Tuning an antibody against a Chloroflexota protein

An isoleucine sits where a loop rich in serine and threonine turns into a helix, with two glutamates right behind it. It is the landmark of our site on the pyridoxamine 5'-phosphate oxidase N-terminal domain-containing protein from Chloroflexota.

The target sequence, which may be one domain of the protein: MQLDKIEEIVALNNSAVFTTFRRNGAVQMSIVTVGVLNNGVAFTISPGSAKLSNLRRNPRCSLMVSQSDWRDYAVLEGNAQILSPDTTSIEELRLTLREVYRAGSGKEHPDWEEFDQAVKEDRRSAIIVVPEHIYYGNAG

The starting binder, an antibody Fv: VH: DVKLQESGGGLVQPGGSLKLSCAASGFTFNYNLMSWVRQTPEKRLEWVAYIIVLVGSTYYPDTVKGRFTISRDNAKNTLYLQMNSLKEDTAMYYCARATYSPYKGYGLAVWGAGTTVTVSS VL: DIQMTQSPSSLSASLGGKVTITCKASQDTDNELAWYQHKPGKGPRLLIHYASTLHPGIPSRFSGSGSGRDYSFSISNLEPEDIATYYCLQLARGLTFGGGTKLEIK

Here is the predicted structure of the unmutated complex.
Amino acid sequence: MQLDKIEEIVALNNSAVFTTFRRNGAVQMSIVTVGVLNNGVAFTISPGSAKLSNLRRNPRCSLMVSQSDWRDYAVLEGNAQILSPDTTSIEELRLTLREVYRAGSGKEHPDWEEFDQAVKEDRRSAIIVVPEHIYYGNAG
Amino acid sequence: DVKLQESGGGLVQPGGSLKLSCAASGFTFNYNLMSWVRQTPEKRLEWVAYIIVLVGSTYYPDTVKGRFTISRDNAKNTLYLQMNSLKEDTAMYYCARATYSPYKGYGLAVWGAGTTVTVSS
Amino acid sequence: DIQMTQSPSSLSASLGGKVTITCKASQDTDNELAWYQHKPGKGPRLLIHYASTLHPGIPSRFSGSGSGRDYSFSISNLEPEDIATYYCLQLARGLTFGGGTKLEIK
Repeated sequence: MQLDKIEEIVALNNSAVFTTFRRNGAVQMSIVTVGVLNNGVAFTISPGSAKLSNLRRNPRCSLMVSQSDWRDYAVLEGNAQILSPDTTSIEELRLTLREVYRAGSGKEHPDWEEFDQAVKEDRRSAIIVVPEHIYYGNAG
Repeated sequence: DVKLQESGGGLVQPGGSLKLSCAASGFTFNYNLMSWVRQTPEKRLEWVAYIIVLVGSTYYPDTVKGRFTISRDNAKNTLYLQMNSLKEDTAMYYCARATYSPYKGYGLAVWGAGTTVTVSS
Repeated sequence: DIQMTQSPSSLSASLGGKVTITCKASQDTDNELAWYQHKPGKGPRLLIHYASTLHPGIPSRFSGSGSGRDYSFSISNLEPEDIATYYCLQLARGLTFGGGTKLEIK
């Protein structure tokens, strides 16, 4: 799956609508800040969030990205990969969270040691959505 | 089940180059840390490169930084180590893969049998 | 980098006996520590992960303990198959192995 066009869109607007499924099947939506990493689209979440609970039960999810006018958009459908403090080594998670920051912000953090400590204290998880299907649309 | 098989080792002159391969079978590469680790003639184990497969980032110790390159070909399910400007690099080279459990922890749990690199004039 | 000091470098013990190997880290490793068995001609075999958790399929006569900077690994009821070199590995910051312990059974 090529993400070149998605990366172009995200470079202009890194806010995305993220959807997960609640226990009753209803969609839960939220805004996340995303970056393109390798073959997926990545962001971070805090412990105790509704989207994390939904993903642990059902990793199926979607991301909608669009330029800032939100007229032309892309939707990525796939499954989330969760890297959490409970399941991921400290080294892998620390380095992954740095890469998610770089991808989302487009720059280096001014103090990586301070960043590492903050995300560890917050018990942040990395979410990487690996798309199985991408479609495009417009508002009309 | 899950297997890793290294290849590409051999005898090389100082200053030369070699490219090692690690073919994986029994699983597709997914979201795990993968590493090249070598055993020196003194029987020490040293990491020489690792890649975080999901994000594609690569890491090296100072002893090989700038000379070695780890890479991944997802279509071939193969990990590579390009080694240039070889010098005190004689060792058995292993590829290895981390795994995770529902209880935190793990280490490099899946290893190949290794491939030998000898740097000799 | 975190340095790992593994002791002793070699051991000789009797069948049915017990041995203990230690690793000391230069910094706290937050229990991100594993123990490996290595035999010639094979890749290392994971025995213990997260300081004290027995890897699936490993006999319970292998055990690990410790926290912070100080970790121990023990083999009880020694068998001939236990002749090998044993290594600790920290995974808290980078990947650092201990120097190894060669075990012989007399």

All structures and substitution effects here are inferred by computer, and none is measured. Binder residues are marked heavy or light and numbered sequentially along each chain, without an antibody numbering scheme. Each mutant is made from the parent, meaning the best design so far, and compared with it.

1. Q: Should heavy L54G go into the affinity-maturation round? A: No; it is predicted to undermine binding, so the starting design remains the parent. Glycine removes a hydrophobic side chain from CDR-H2 and makes the backbone more flexible. Either change could be costly, but neither design settles into a reliable position on the target, so there are no contacts to explain the drop.

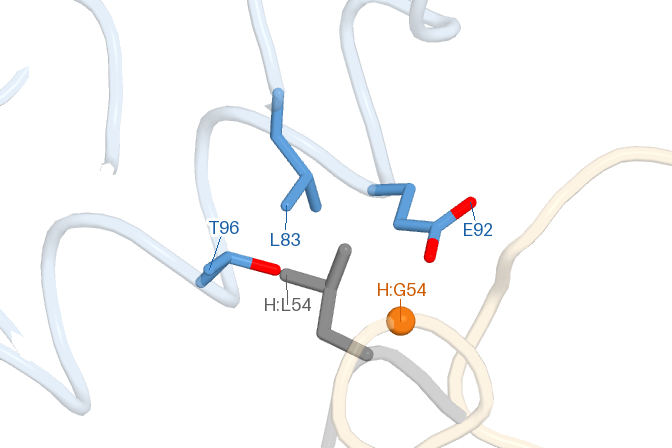
Heavy L54G near target L83, E92 and T96, with the old binder laid onto the new pose, the old side chain in gray, the new one in orange and target residues in blue. In every panel, a dashed line is a polar contact in that particular model; the discussion ignores those that don't recur across predictions.

2. Q: Up, down or flat: where does predicted binding go after heavy Y100R? A: Up, and this mutant becomes the parent. With tyrosine at this CDR-H3 position, the model finds no convincing way to dock the antibody. Arginine forms a salt bridge with target E92, rests against target T87 and hydrogen-bonds to that residue's backbone. A long, positive side chain seems well suited to a spot where an acidic helix meets a polar loop.

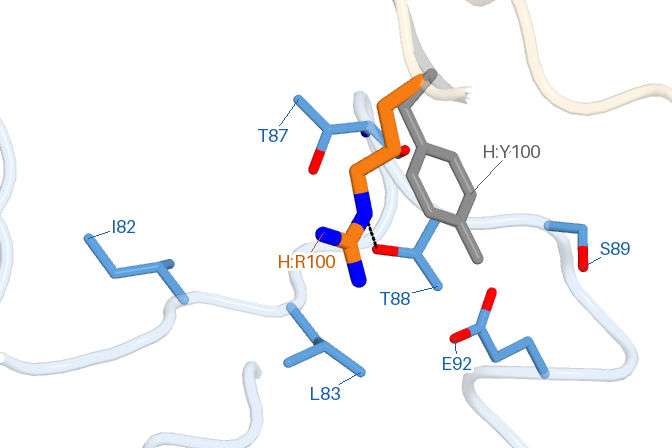
Heavy Y100R with target residues including L83, T87, T88 and E92.

3. Q: Is heavy Y31F favourable or unfavourable for binding? A: Neither; it looks neutral in the prediction, and the parent keeps its tyrosine. That CDR-H1 residue leans on target Q81, whereas phenylalanine, lacking only the hydroxyl, makes no consistent contact. The touch on Q81 apparently contributes little.

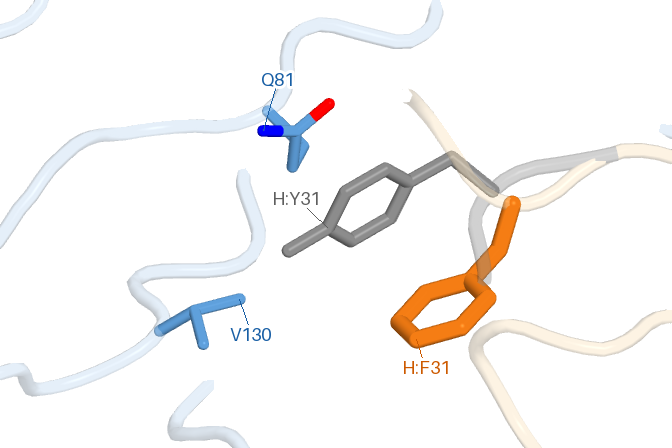
Heavy Y31F beside target Q81 and V130.

4. Q: Would the heavy L54Y mutant bind more weakly than the parent, or more strongly? A: Much more weakly, the model predicts, so it is dropped. In the parent, heavy L54 nestles against target Q81, L83 and I128, a largely hydrophobic patch of strand residues. With tyrosine, the complex has no dependable pose. A rigid ring tipped with a hydroxyl may fit poorly where a branched aliphatic side chain sits comfortably.

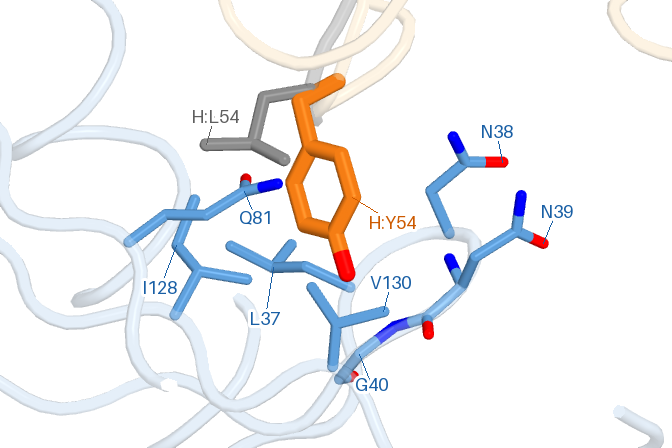
Heavy L54Y among target residues including L37, N39, Q81 and I128.

5. Q: After heavy L54F, how well is this binder expected to bind? A: Far less well than before, and leucine stays. The parent's packing against target Q81, L83 and I128 again gives way to an uncertain pose. Phenylalanine has no hydroxyl, so polarity alone cannot account for the tyrosine result. Shape probably matters here as well as hydrophobicity.

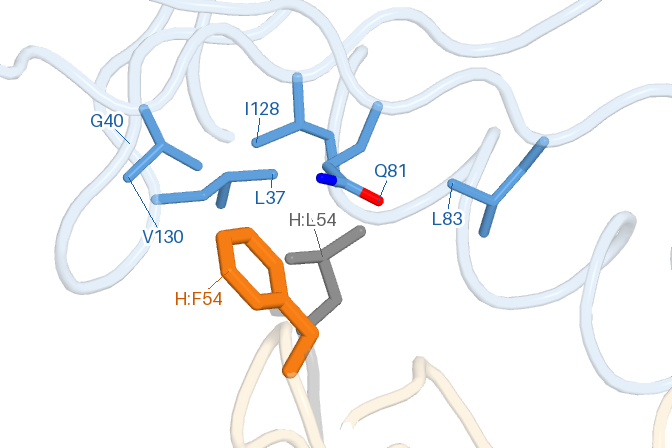
Heavy L54F among target residues including Q81, L83, I128 and V130.

6. Q: Does light E32V belong in the affinity-maturation round? A: No; it is predicted to undermine binding badly, and the parent stands. Light E32, in CDR-L1, touches target I90 and hydrogen-bonds to its backbone. The first turn of a helix often leaves backbone NH groups free, and a carboxylate is a natural partner for them. Valine cannot play that part, which may be why the mutant has no trustworthy pose.

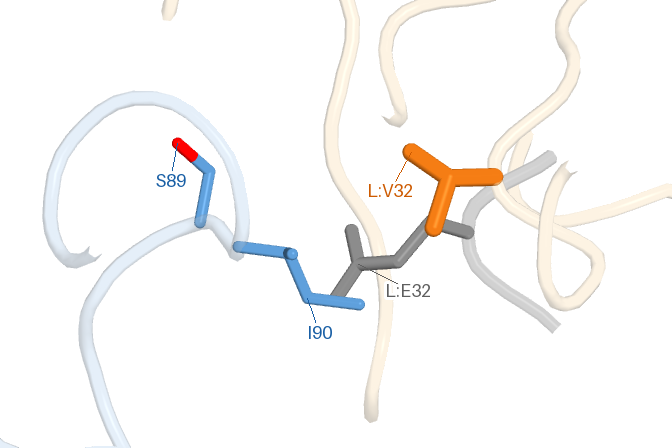
Light E32V next to target S89 and I90.

7. Q: Does heavy R100G send predicted binding up, down or nowhere? A: Sharply down, so arginine is retained. Glycine has no side chain to pair with target E92 or lie against target T87, and the docking becomes unreliable. Since tyrosine also leaves the pose unsettled, bulk alone seems insufficient here, and arginine's charge and reach are the likelier explanation.

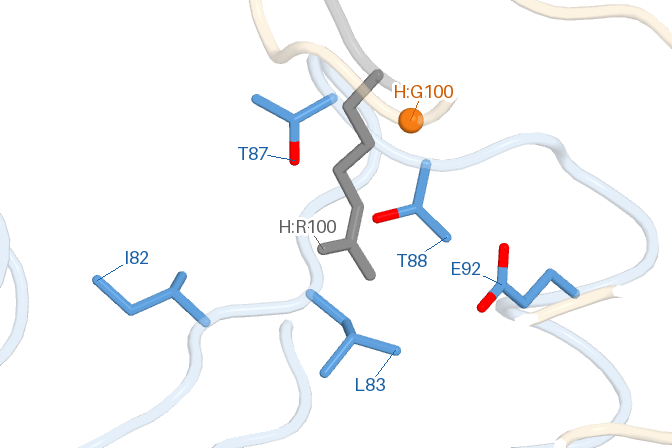
Heavy R100G with target residues including T87, T88 and E92.

8. Q: Is heavy Y50W favourable or unfavourable? A: Strongly unfavourable for predicted binding, and it is not carried forward. Heavy Y50, in CDR-H2, hydrogen-bonds to target E91 and packs against both E91 and L95. With tryptophan, the model cannot place the antibody with confidence. The larger ring, with its hydrogen-bond donor in a different place, probably cannot serve the glutamate and the leucine at once.

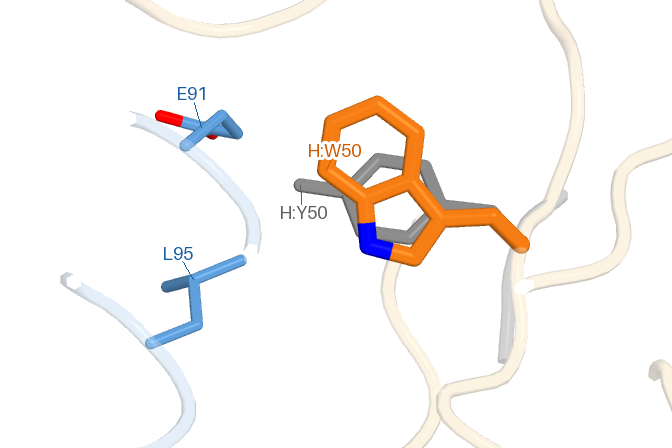
Heavy Y50W beside target E91 and L95.

9. Q: Would the heavy N32Q mutant be a weaker or a stronger binder than the parent? A: Probably neither; the two are predicted to be roughly equal, and the parent is unchanged. The CDR-H1 asparagine only grazes target E92, and the longer glutamine finds no lasting partner. Heavy R100 also stops packing against target T87, with little apparent cost. This position seems peripheral to the interface.

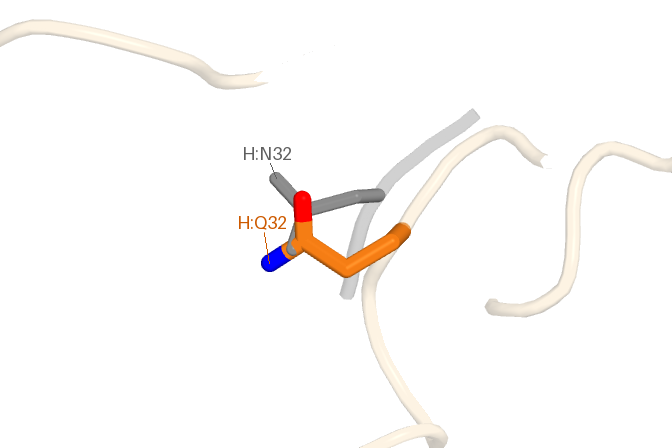
Heavy N32Q, with no target residue close enough to be drawn.

10. Q: How well does the model expect the antibody to bind after light D30E? A: Better than before, and the substitution joins heavy Y100R in the parent. Aspartate and glutamate at this CDR-L1 position both touch target I90 and form a salt bridge with target K120. The extra methylene may let the acid reach the lysine more comfortably, but the unchanged contacts do not reveal the reason.

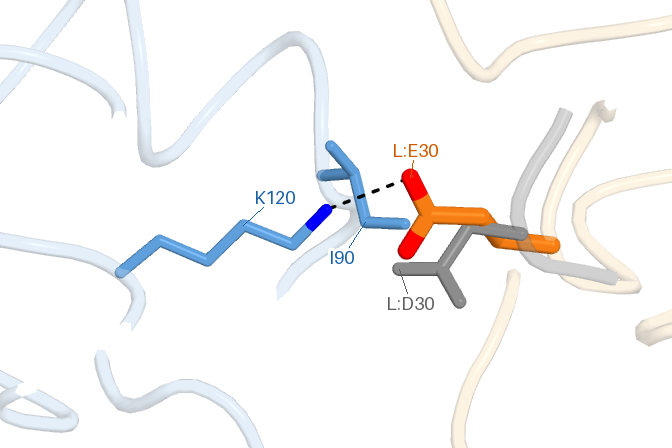
Light D30E with target I90 and K120.

11. Q: Should heavy Y103H go forward for affinity maturation? A: It is optional; predicted binding seems unaffected, and the parent keeps tyrosine. At this CDR-H3 position, tyrosine merely brushes target D86, and so does histidine. Neither ring appears to do much work at the interface.

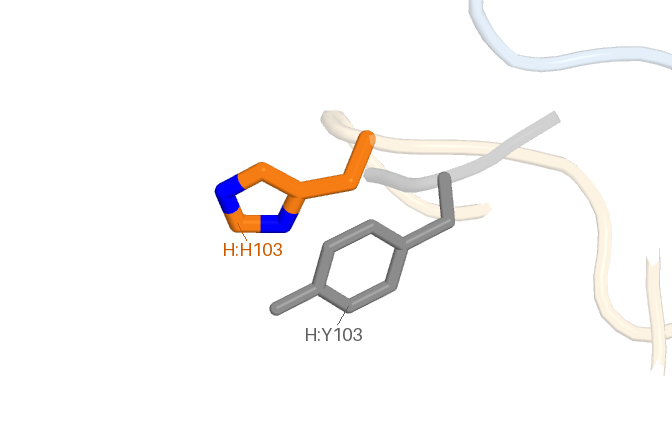
Heavy Y103H, with no target residue near enough to appear.

12. Q: Up, down or flat: what is the binding prediction for heavy L54H? A: Steeply down, so leucine stays. In the current parent, heavy L54 makes a backbone hydrogen bond to target N39 besides packing against Q81, L83 and I128. Histidine leaves no credible pose. With glycine and all the rings tried faring worse, the patch seems to prefer a medium-sized aliphatic side chain.

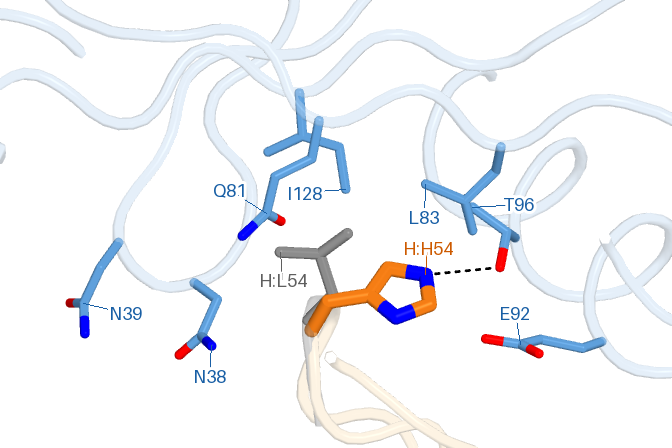
Heavy L54H among target residues including N39, Q81, L83 and I128.

13. Q: Does light A92L look favourable or unfavourable for binding? A: Unfavourable in the prediction, and it is set aside. The CDR-L3 alanine only skims target I90 and E91. Leucine packs against I90, and light R93 gains a contact with target R94 and a salt bridge to target D116. However, light E30 loses target I90, light E32 loses target S89, and heavy K104 loses target D86. The larger side chain may win its contact by pushing its neighbours out of place.

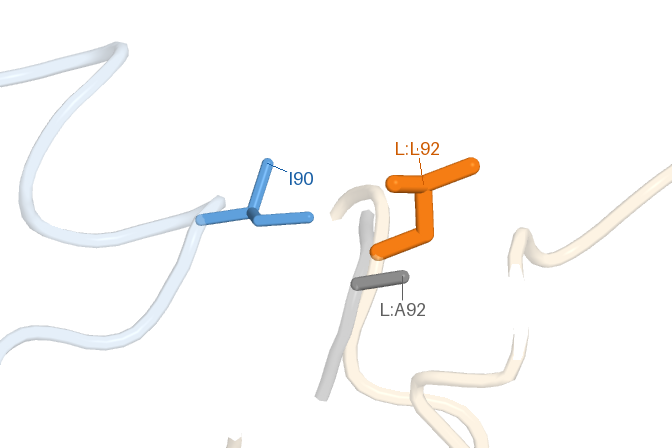
Light A92L beside target I90.

14. Q: Would the light E32D mutant bind more weakly or more strongly than the parent? A: More strongly, going by the prediction, and it becomes the new parent. Aspartate keeps glutamate's contacts with target S89 and I90, including the hydrogen bond to the I90 backbone. Nearby, light L91 now touches target S89 and makes a backbone-to-backbone hydrogen bond with target E91, while light A92 packs against target I90. Heavy K104 loses its contact with target D86. The shorter acid plausibly draws CDR-L3 closer to the helix while keeping the carboxylate that valine lacks.

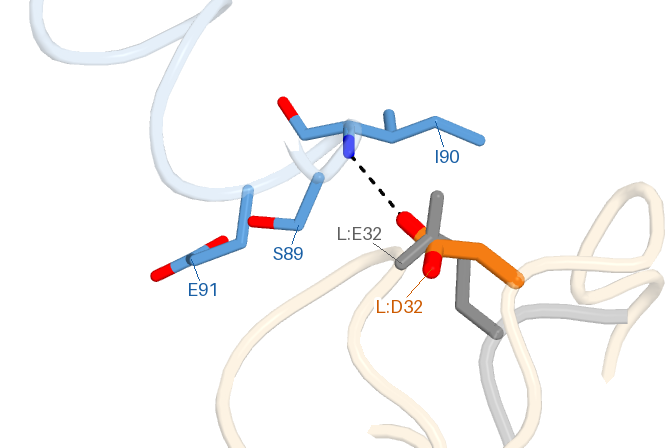
Light E32D with target S89, I90 and E91.

15. Q: After light G94S, how well is the antibody predicted to bind? A: About as well as before, and the parent keeps glycine. This CDR-L3 residue hydrogen-bonds to target E91 through its backbone, and serine does the same. The small added side chain seems to be tolerated without contributing anything.

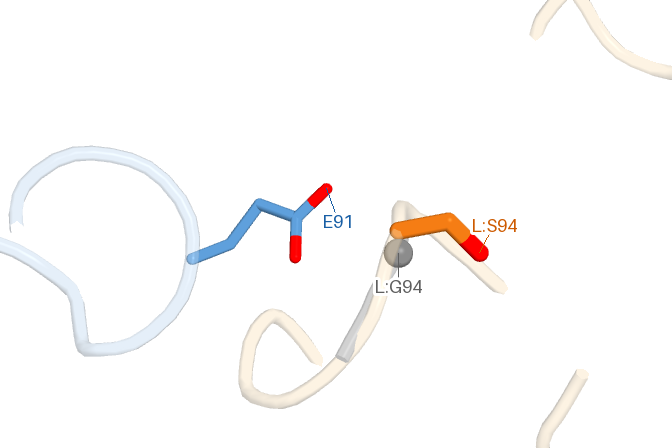
Light G94S next to target E91.

16. Q: Should heavy Y103G go into the affinity-maturation round? A: Yes; it is predicted to boost binding, and it is carried forward. The parent's tyrosine has no persistent contact with the target, and neither does glycine, so contacts do not explain the gain. Since swapping one ring for another changes little, removing the ring may help by letting CDR-H3 settle more easily.

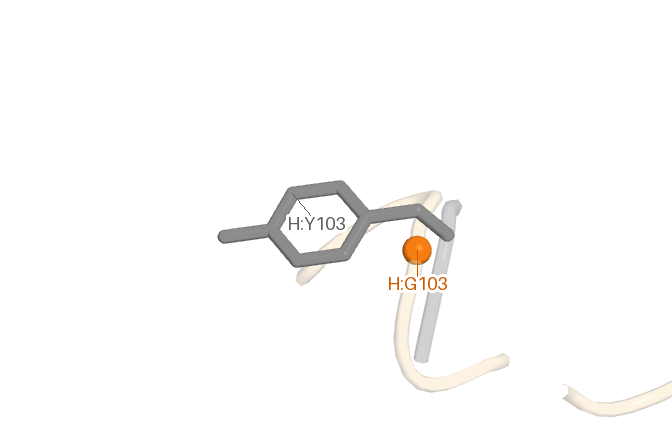
Heavy Y103G, with no target residue within drawing range.

The best design overall is that last mutant, with heavy Y100R+Y103G and light D30E+E32D. It is predicted to bind far better than the starting antibody, although confidence in its modelled interface is only moderate.

Its sequence: VH: DVKLQESGGGLVQPGGSLKLSCAASGFTFNYNLMSWVRQTPEKRLEWVAYIIVLVGSTYYPDTVKGRFTISRDNAKNTLYLQMNSLKEDTAMYYCARATRSPGKGYGLAVWGAGTTVTVSS VL: DIQMTQSPSSLSASLGGKVTITCKASQDTENDLAWYQHKPGKGPRLLIHYASTLHPGIPSRFSGSGSGRDYSFSISNLEPEDIATYYCLQLARGLTFGGGTKLEIK

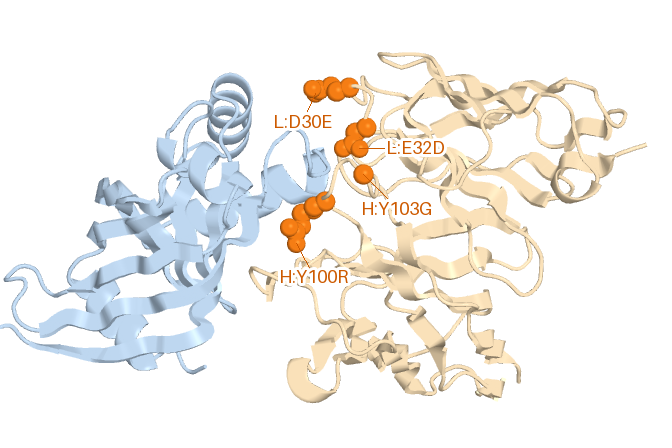
The whole final complex, with the target in pale blue, the binder in pale orange and the side chains that differ from the start as orange spheres.

What does this target want from a binder? The predictions favour gripping the start of the helix at target I90 from several sides. They favour arginine at heavy 100 to link target E92 with the T87 loop, and tyrosine at heavy 50 to meet target E91 and L95. On the light chain, they favour a short acid at 32 for the backbone of target I90, a longer acid at 30 for target K120, and a small residue at 92 beside CDR-L3's backbone hydrogen bonds to target E91.

Beside the helix, the patch formed by target Q81, L83 and I128 is best served by leucine at heavy 54, among the residues tried. Heavy 103 does best as glycine despite making no steady contact, while heavy 31, heavy 32 and light 94 tolerate conservative changes.

The predictions argue against rings or glycine at heavy 54, a larger ring at heavy 50, extra bulk at light 92, and removing the charge at heavy 100 or light 32.